Designing a minibinder for baseplate assembly protein GpJ

The target is baseplate assembly protein GpJ from Pseudomonadota, possibly a single domain of it.

Target sequence: MVENALNSENVRPVADRLTVRSAEIIPYRVEATIFLYPGPEAEPVMAAAKASLQKYIASQTRLGRDIRRSAIFAALHVEGVQRVELASPLADVVLNKTQAASCTQWSVTNGGTDE

Starting binder, 87 residues: GKLTAYNNGGSNGKYEFLFFDAETGRALIAELYSDFPEDEDDEPRTFEVEAEIDGREHEFTIEATSLSELIEKLTAKLNEIVAEADQ

Predicted structure:
Amino acid sequence: MVENALNSENVRPVADRLTVRSAEIIPYRVEATIFLYPGPEAEPVMAAAKASLQKYIASQTRLGRDIRRSAIFAALHVEGVQRVELASPLADVVLNKTQAASCTQWSVTNGGTDE
Amino acid sequence: GKLTAYNNGGSNGKYEFLFFDAETGRALIAELYSDFPEDEDDEPRTFEVEAEIDGREHEFTIEATSLSELIEKLTAKLNEIVAEADQ
Repeated sequence: MVENALNSENVRPVADRLTVRSAEIIPYRVEATIFLYPGPEAEPVMAAAKASLQKYIASQTRLGRDIRRSAIFAALHVEGVQRVELASPLADVVLNKTQAASCTQWSVTNGGTDE
Repeated sequence: GKLTAYNNGGSNGKYEFLFFDAETGRALIAELYSDFPEDEDDEPRTFEVEAEIDGREHEFTIEATSLSELIEKLTAKLNEIVAEADQ
């Protein structure tokens, strides 16, 4: 049998292409104080606010995903929170498609109760 | 540090990943233009990678049967390249 594999091999699979290039990381910090409505226990409210903020931070570790002060306020404003004071970031962190934000430190402090 | 992959999502045949090392601050963008099938084909696909890292060009191939396997192998390879560059 004549080996015709050479003739049948004229068609080559085309390999998929993948490119990798540098990106820029923009660091930011979150420093917030929350004030709670009067109630029986502050700790569950503080824990919920911190968990909500951590979820926001994790969801925003993506290319081109801005860090918005308004979104941080919304994340921290869980049930039981009367108001939020946000010391950092002082301004939104606006990113382009080649940038991603990274939270290097966050803190949420209990400012006490307020009506 | 060690690069970790973050899925940036995809649209219409484009997948995009962020590779980020929180200790060094290094970040890379990986882009794949492919209509990568969701079928259960077990045959490997070959991916030709062109990477520019620290102003130097790198070319290599990866065989994978799924997007997850591709990203796992790519992560390992990128970490090797970065580790050599740091010496």

The site follows a target strand and its flanking residues from A15 to I25, with further surface at T61 to R65 and K97 to S102. Binder strands 3 and 4 pair with that strand through backbone hydrogen bonds. All structures and outcomes here are model predictions, not experimental results.

Each step edits the template, the best design so far. Residues below belong to the binder unless marked as the target's.

1. If A27I went into the binder, would the complex be more or less stable? Result: less stable, the model predicts. On strand 3, A27 pairs with the backbone of target A23 and rests against target A23 and I25. The variant has no reliable placement, suggesting that a branched side chain crowds this pairing. A27 stays.

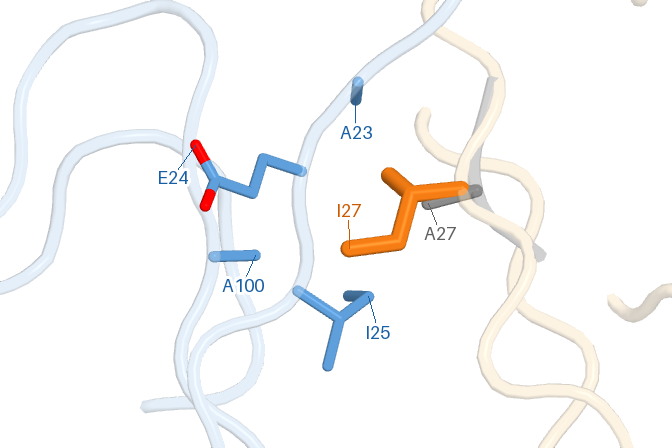
A27I overlaid on the template's pose near target A23, E24, I25 and A100, with the old side chain gray, the new orange and the target blue. The close-ups each come from a single predicted structure, whose polar contacts are dashed; some don't hold up in repeat predictions, and the text doesn't count them.

2. Can I order L32F without worrying about losing binding? Result: yes, predicted binding holds steady. Leucine and phenylalanine on strand 3 both lie against target L18, so the ring seems to supply an equivalent hydrophobic contact. The template keeps L32.

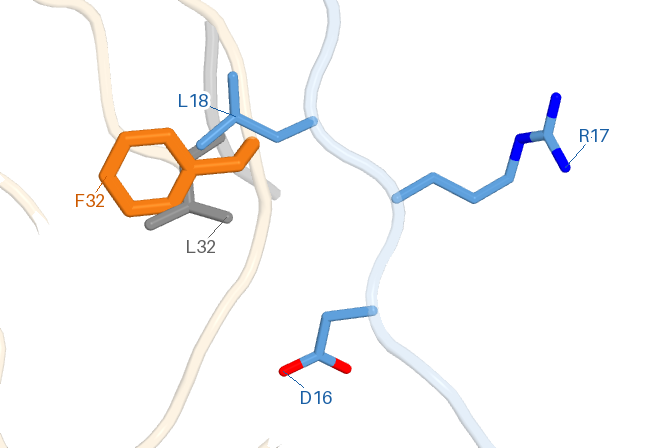
L32F beside target D16, R17 and L18.

3. How does A27F change affinity? Result: it lowers predicted affinity. With a ring replacing the methyl beside target A23 and I25, the binder no longer docks convincingly. Two larger hydrophobic residues have now fared worse, which points to limited room. A27 remains.

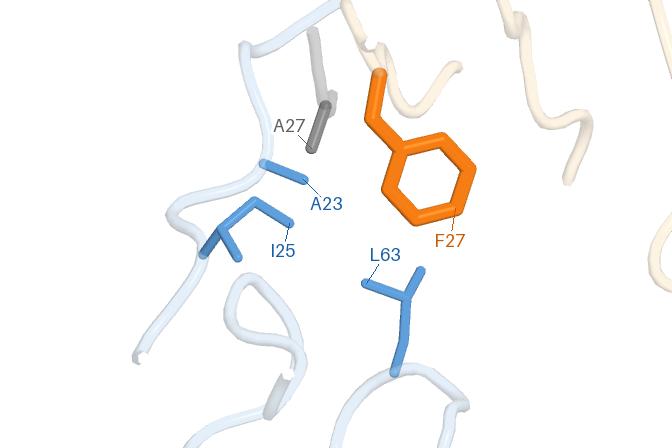
A27F with target A23, I25 and L63.

4. Is the interaction likely to be reinforced by E16W/A27F/I29F/E31Y? Result: no, it is predicted to weaken. In the template, E16 grazes target K97, I29 nestles among target R21, A23, L63 and T98, and E31 forms a salt bridge with target R21. The aromatic replacements leave the binding mode uncertain and are dropped. A27F is harmful alone, so the others cannot be judged.

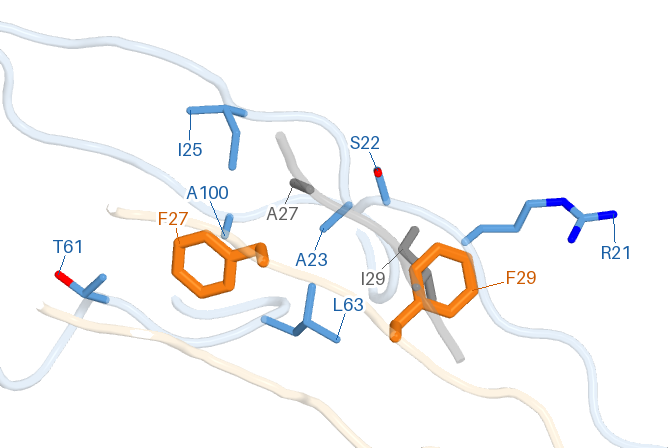
I29F and A27F near target R21, A23, I25 and L63.

5. What is the binding consequence of F47I? Result: unaltered predicted binding. On strand 4, isoleucine keeps the contact with target D16 and adds target L18. Y33 gains a backbone bond to target R17, while T46 loses its hold on target A15 and D16. These shifts may cancel, and the template is unchanged.

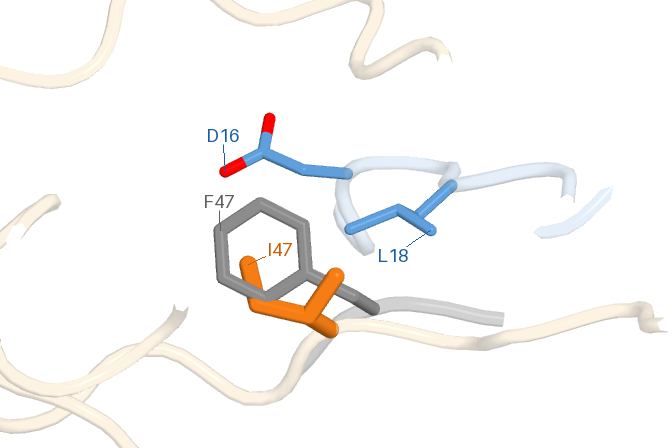
F47I beside target D16 and L18.

6. Consider Y6D/L28W/V49F/E50F. Does it raise, lower or preserve binding? Result: it sharply lowers predicted binding. Y6, L28 and V49 ordinarily touch target T61, V20 and L18 respectively, and E50 pairs its charge with target R17. No dependable complex emerges. Crowding along the target strand and the removed salt bridge are plausible causes, though neither is isolated. The set is discarded.

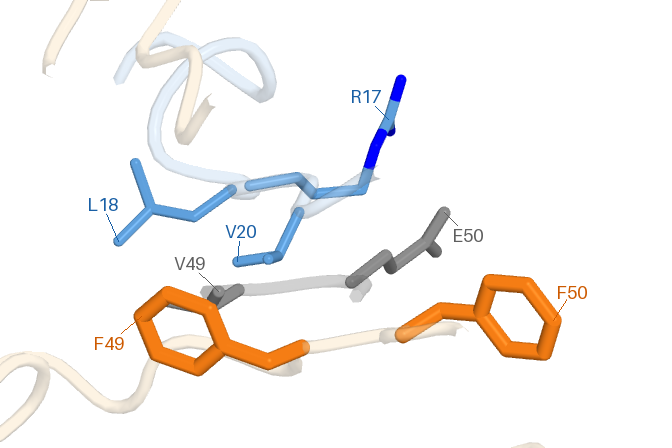
E50F and V49F with target R17, L18 and V20.

7. Would S34K make the complex more or less stable? Result: less stable in the prediction. Loop residue S34 only brushes target D16. Lysine might be expected to attract that acid, yet the variant cannot be placed with confidence. The contacts do not explain the loss, and serine stays.

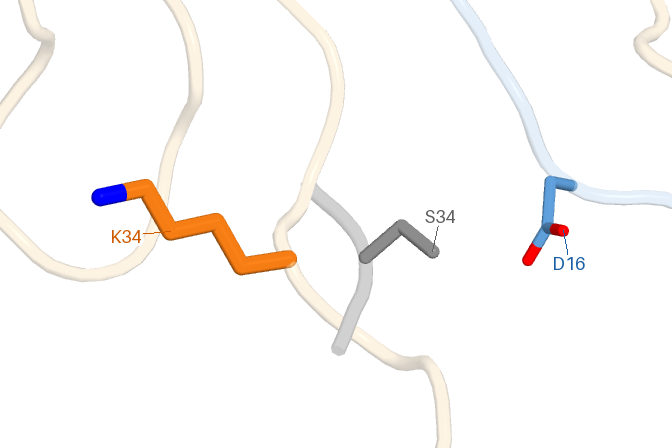
S34K overlaid on the template's pose near target D16.

8. Can I order A51I without risking binding? Result: yes, binding is expected to hold. Either side chain meets target V20 from strand 4, so there appears to be spare room. Binder L18 reaches target A100 and Y33 bonds to target R17, but T46 leaves target A15 and E50 loses its salt bridge. The edit is not kept.

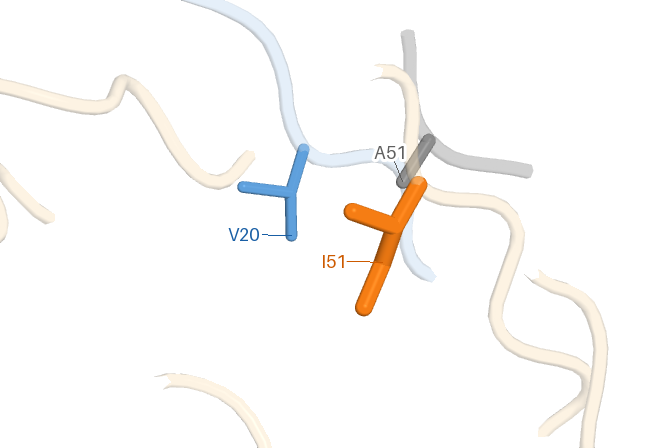
A51I beside target V20.

9. How does N7F/E16Q/A30H/F47S change affinity? Result: computed affinity falls. In the template, the N7 backbone bonds to target R62, E16 skims target K97, A30 lies lightly along target L18 to V20, and F47 covers target D16. Histidine may crowd the paired strands while serine removes packing, but without a trustworthy structure this is conjecture. The template stands.

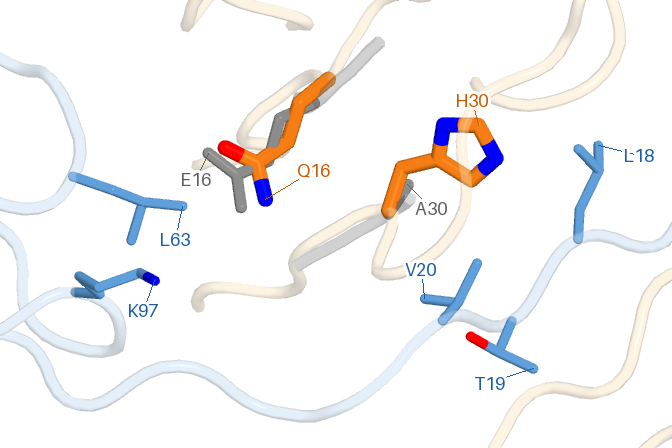
A30H and E16Q near target L18, T19, V20, L63 and K97.

10. Is the interaction likely to be reinforced by F20Y? Result: yes, the model predicts reinforcement. On strand 2, tyrosine preserves the ring's contacts with target I25 and S102 and adds a hydrogen bond to that serine. I29 also picks up target S22. The hydroxyl probably helps by finding a polar partner at no cost to packing. F20Y enters the template.

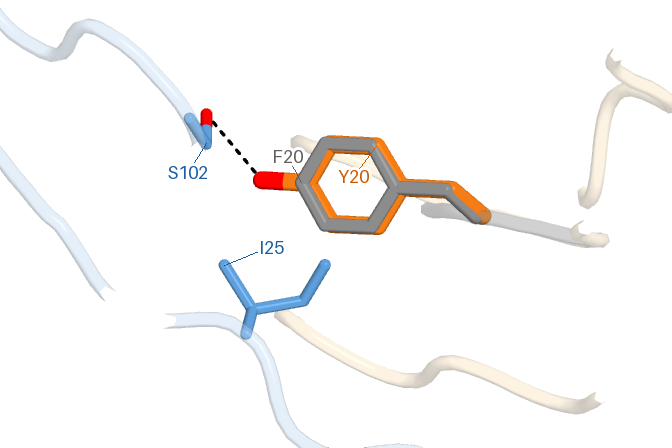
F20Y with target I25 and S102.

11. What does F47I mean for binding in this template? Result: predicted binding is unaltered. Isoleucine touches only target D16, as phenylalanine does, suggesting that the ring is dispensable. The template does not change.

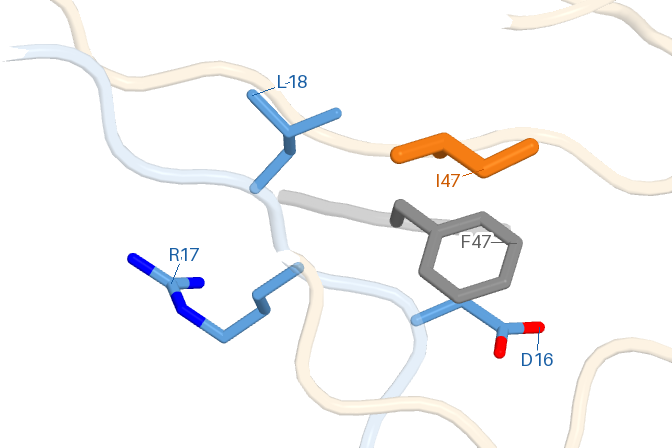
F47I near target D16, R17 and L18.

12. Consider I29M. Does it raise, lower or preserve binding? Result: it raises predicted binding. Methionine keeps strand 3's backbone bond to target R21 and its contacts with target A23, L63 and T98, while its packing shifts from target S22 to R21. A flexible, unbranched chain may fit this partly hydrophobic pocket better. I29M is carried forward.

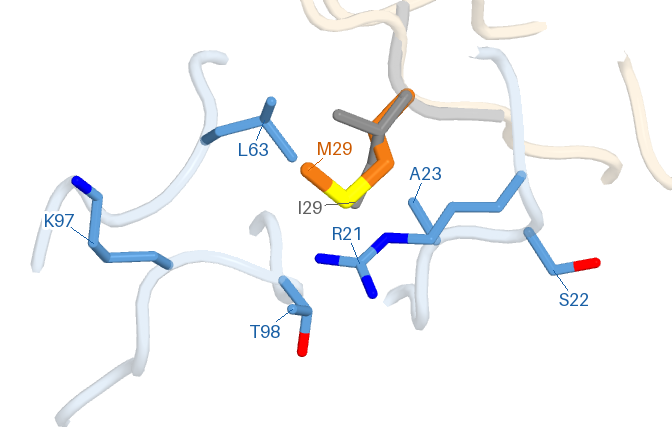
I29M among target R21, S22, A23, L63 and T98.

13. With Y20L/L28V/M29E/L78I, would the complex be more or less stable? Result: far less stable, by prediction, with no credible docking. Y20L removes the ring and hydroxyl facing target S102, and M29E brings charge toward hydrophobic target L63. L28V and the helix edit L78I reshape the cover over target V20. Any could contribute, and none is kept.

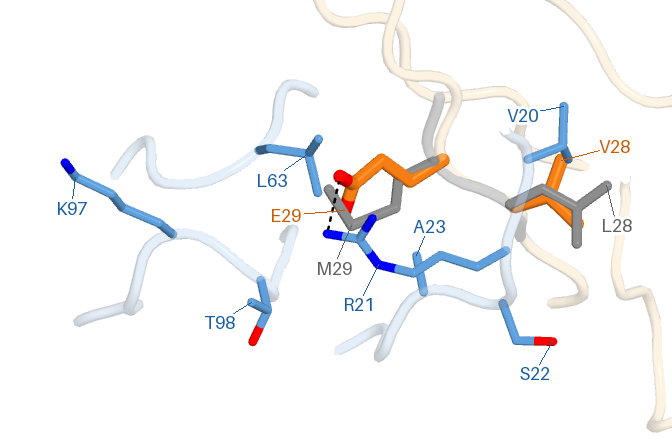
M29E and L28V near target V20, R21, A23, L63 and T98.

14. Can I order N7Y/N12V/D35V/V49M without worrying about binding? Result: no, predicted binding drops. Position 7 keeps its backbone bond to target R62, position 49 still meets target L18, and loop positions 12 and 35 make no lasting contact either way. However, M29 loses target A23 and L70 loses target L18, so looser packing may be responsible. The template is retained.

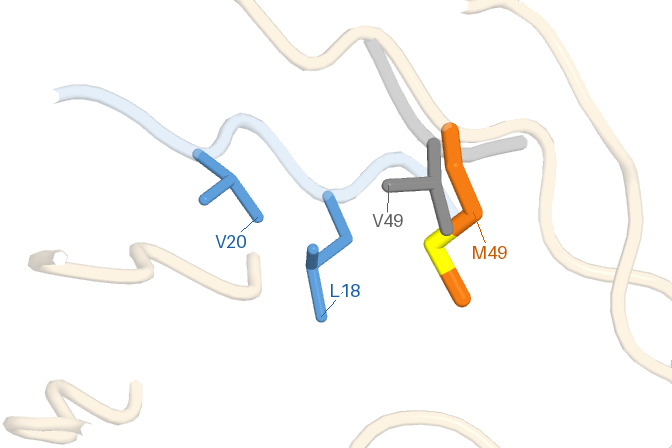
V49M beside target L18 and V20.

15. How does N7D/Y33E/F36L/F47I change affinity? Result: it raises predicted affinity. D7 keeps the backbone bond to target R62, and loop position 36 still lacks a steady contact. E33 pairs with the backbone of target R17, which Y33 only grazed, and I47 adds target L18 to its contact with target D16. Similar contacts appear in step 5 without a net gain, so no single edit earns the credit. All four join the template.

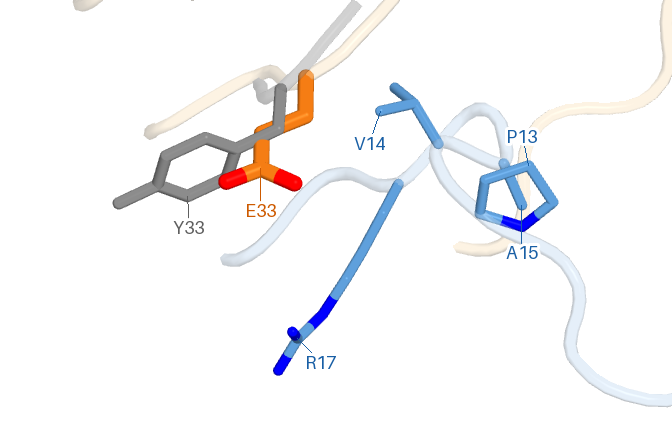
Y33E with target P13, V14, A15 and R17.

16. Is the interaction likely to be reinforced by L28F/E48D/E52L/L70R? Result: no, the model leaves it about as is. F28 and L52 add packing against target R21, and D48 adds a backbone bond to target D16. On the helix, R70 trades contact with target L18 for a salt bridge to target D16. Lost hydrophobic burial may offset the additions. The set is not adopted.

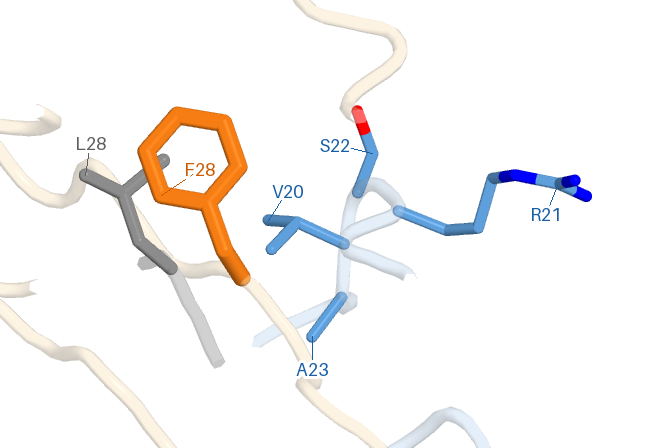
L28F near target V20, R21, S22 and A23.

17. What is the binding consequence of K2Q? Result: unaltered binding in the model. Neither residue at this loop position steadily engages the target. E31 regains its salt bridge with target R21, without evident benefit. K2 stays.

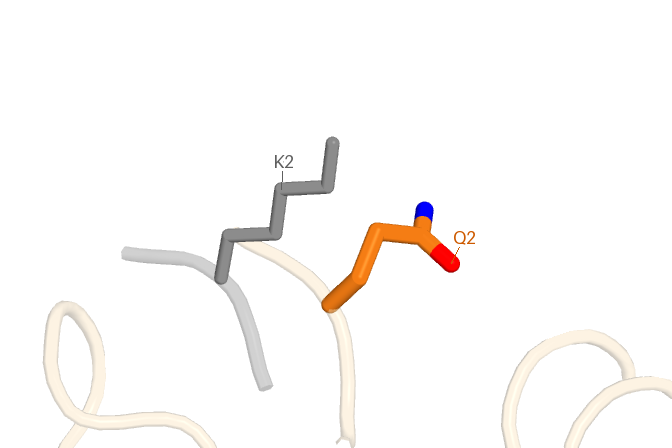
K2Q, with no target residue near enough to draw.

18. Consider G25M. Does it raise, lower or preserve binding? Result: it greatly lowers predicted binding. G25 on strand 3 scarcely reaches target I25, yet the variant finds no convincing position. Glycine allows backbone angles that other residues resist, so the cause may lie in the binder's own shape. G25 is retained.

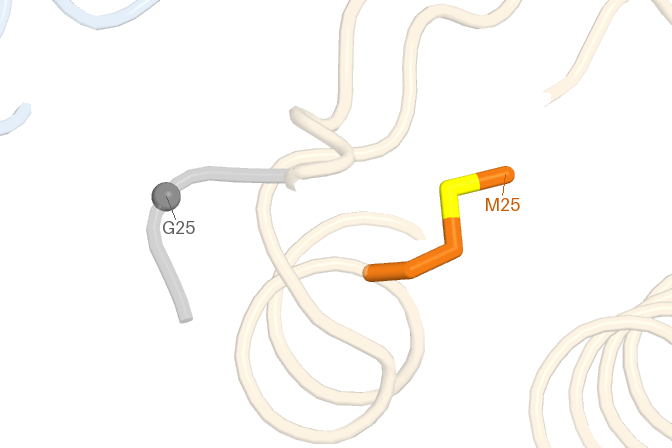
G25M, with no target residue near enough to draw.

19. Would N8Q/L28Y/E31N/E48W make the complex more or less stable? Result: less stable, as modelled. On strand 1, N8 lies against target R62 and L63 and bonds to the latter's backbone, whereas Q8 offers only a backbone bond to target R62. D7 loses its own bond there, and M29 loses packing against target R21. N31 stays paired with target T19, Y28 adds target R21 and W48 adds a backbone bond to target D16, but the losses seem to dominate. The edits are dropped.

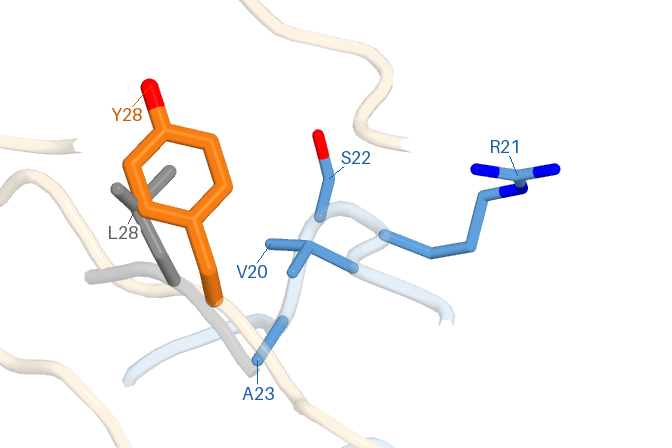
L28Y near target V20, R21, S22 and A23.

The best design is the template from step 15. It carries N7D/F20Y/I29M/Y33E/F36L/F47I and is predicted to bind far better than the start.

Final binder: GKLTAYDNGGSNGKYEFLFYDAETGRALMAELESDLPEDEDDEPRTIEVEAEIDGREHEFTIEATSLSELIEKLTAKLNEIVAEADQ

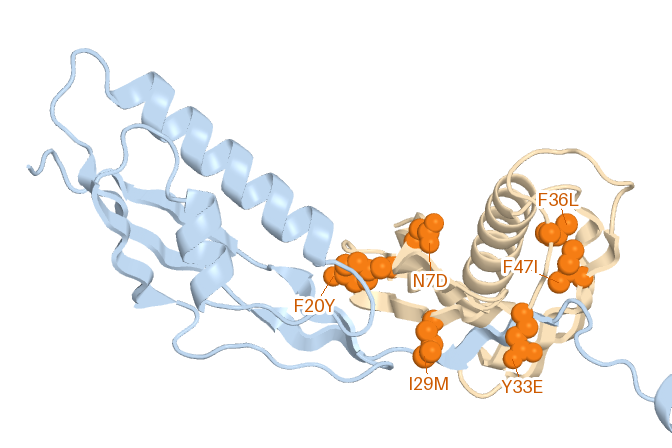
The final complex, with the target pale blue, the binder pale orange and side chains that differ from the start as orange spheres.

The predictions favor a binder that pairs with the target strand through the backbones of positions 27, 29, 31, 33, 48, 50 and 52. Hydrophobic side chains cover target L18 from positions 32, 47, 49, 70 and 74, and target V20 from 28, 51 and 78, though extra bulk at 32 or 51 brings no gain. Y6, N8 and binder L18 hold the target loop from T61 to L63.

The clearest predicted preferences are tyrosine at 20, combining a ring with a hydrogen bond to target S102, and flexible, hydrophobic methionine at 29. The predictions argue against enlarging G25 or A27 and against lysine at 34. Less certainly, since those edits come in groups, they also discourage charge at 29, replacing N8 and adding several aromatic residues along the paired strands at once.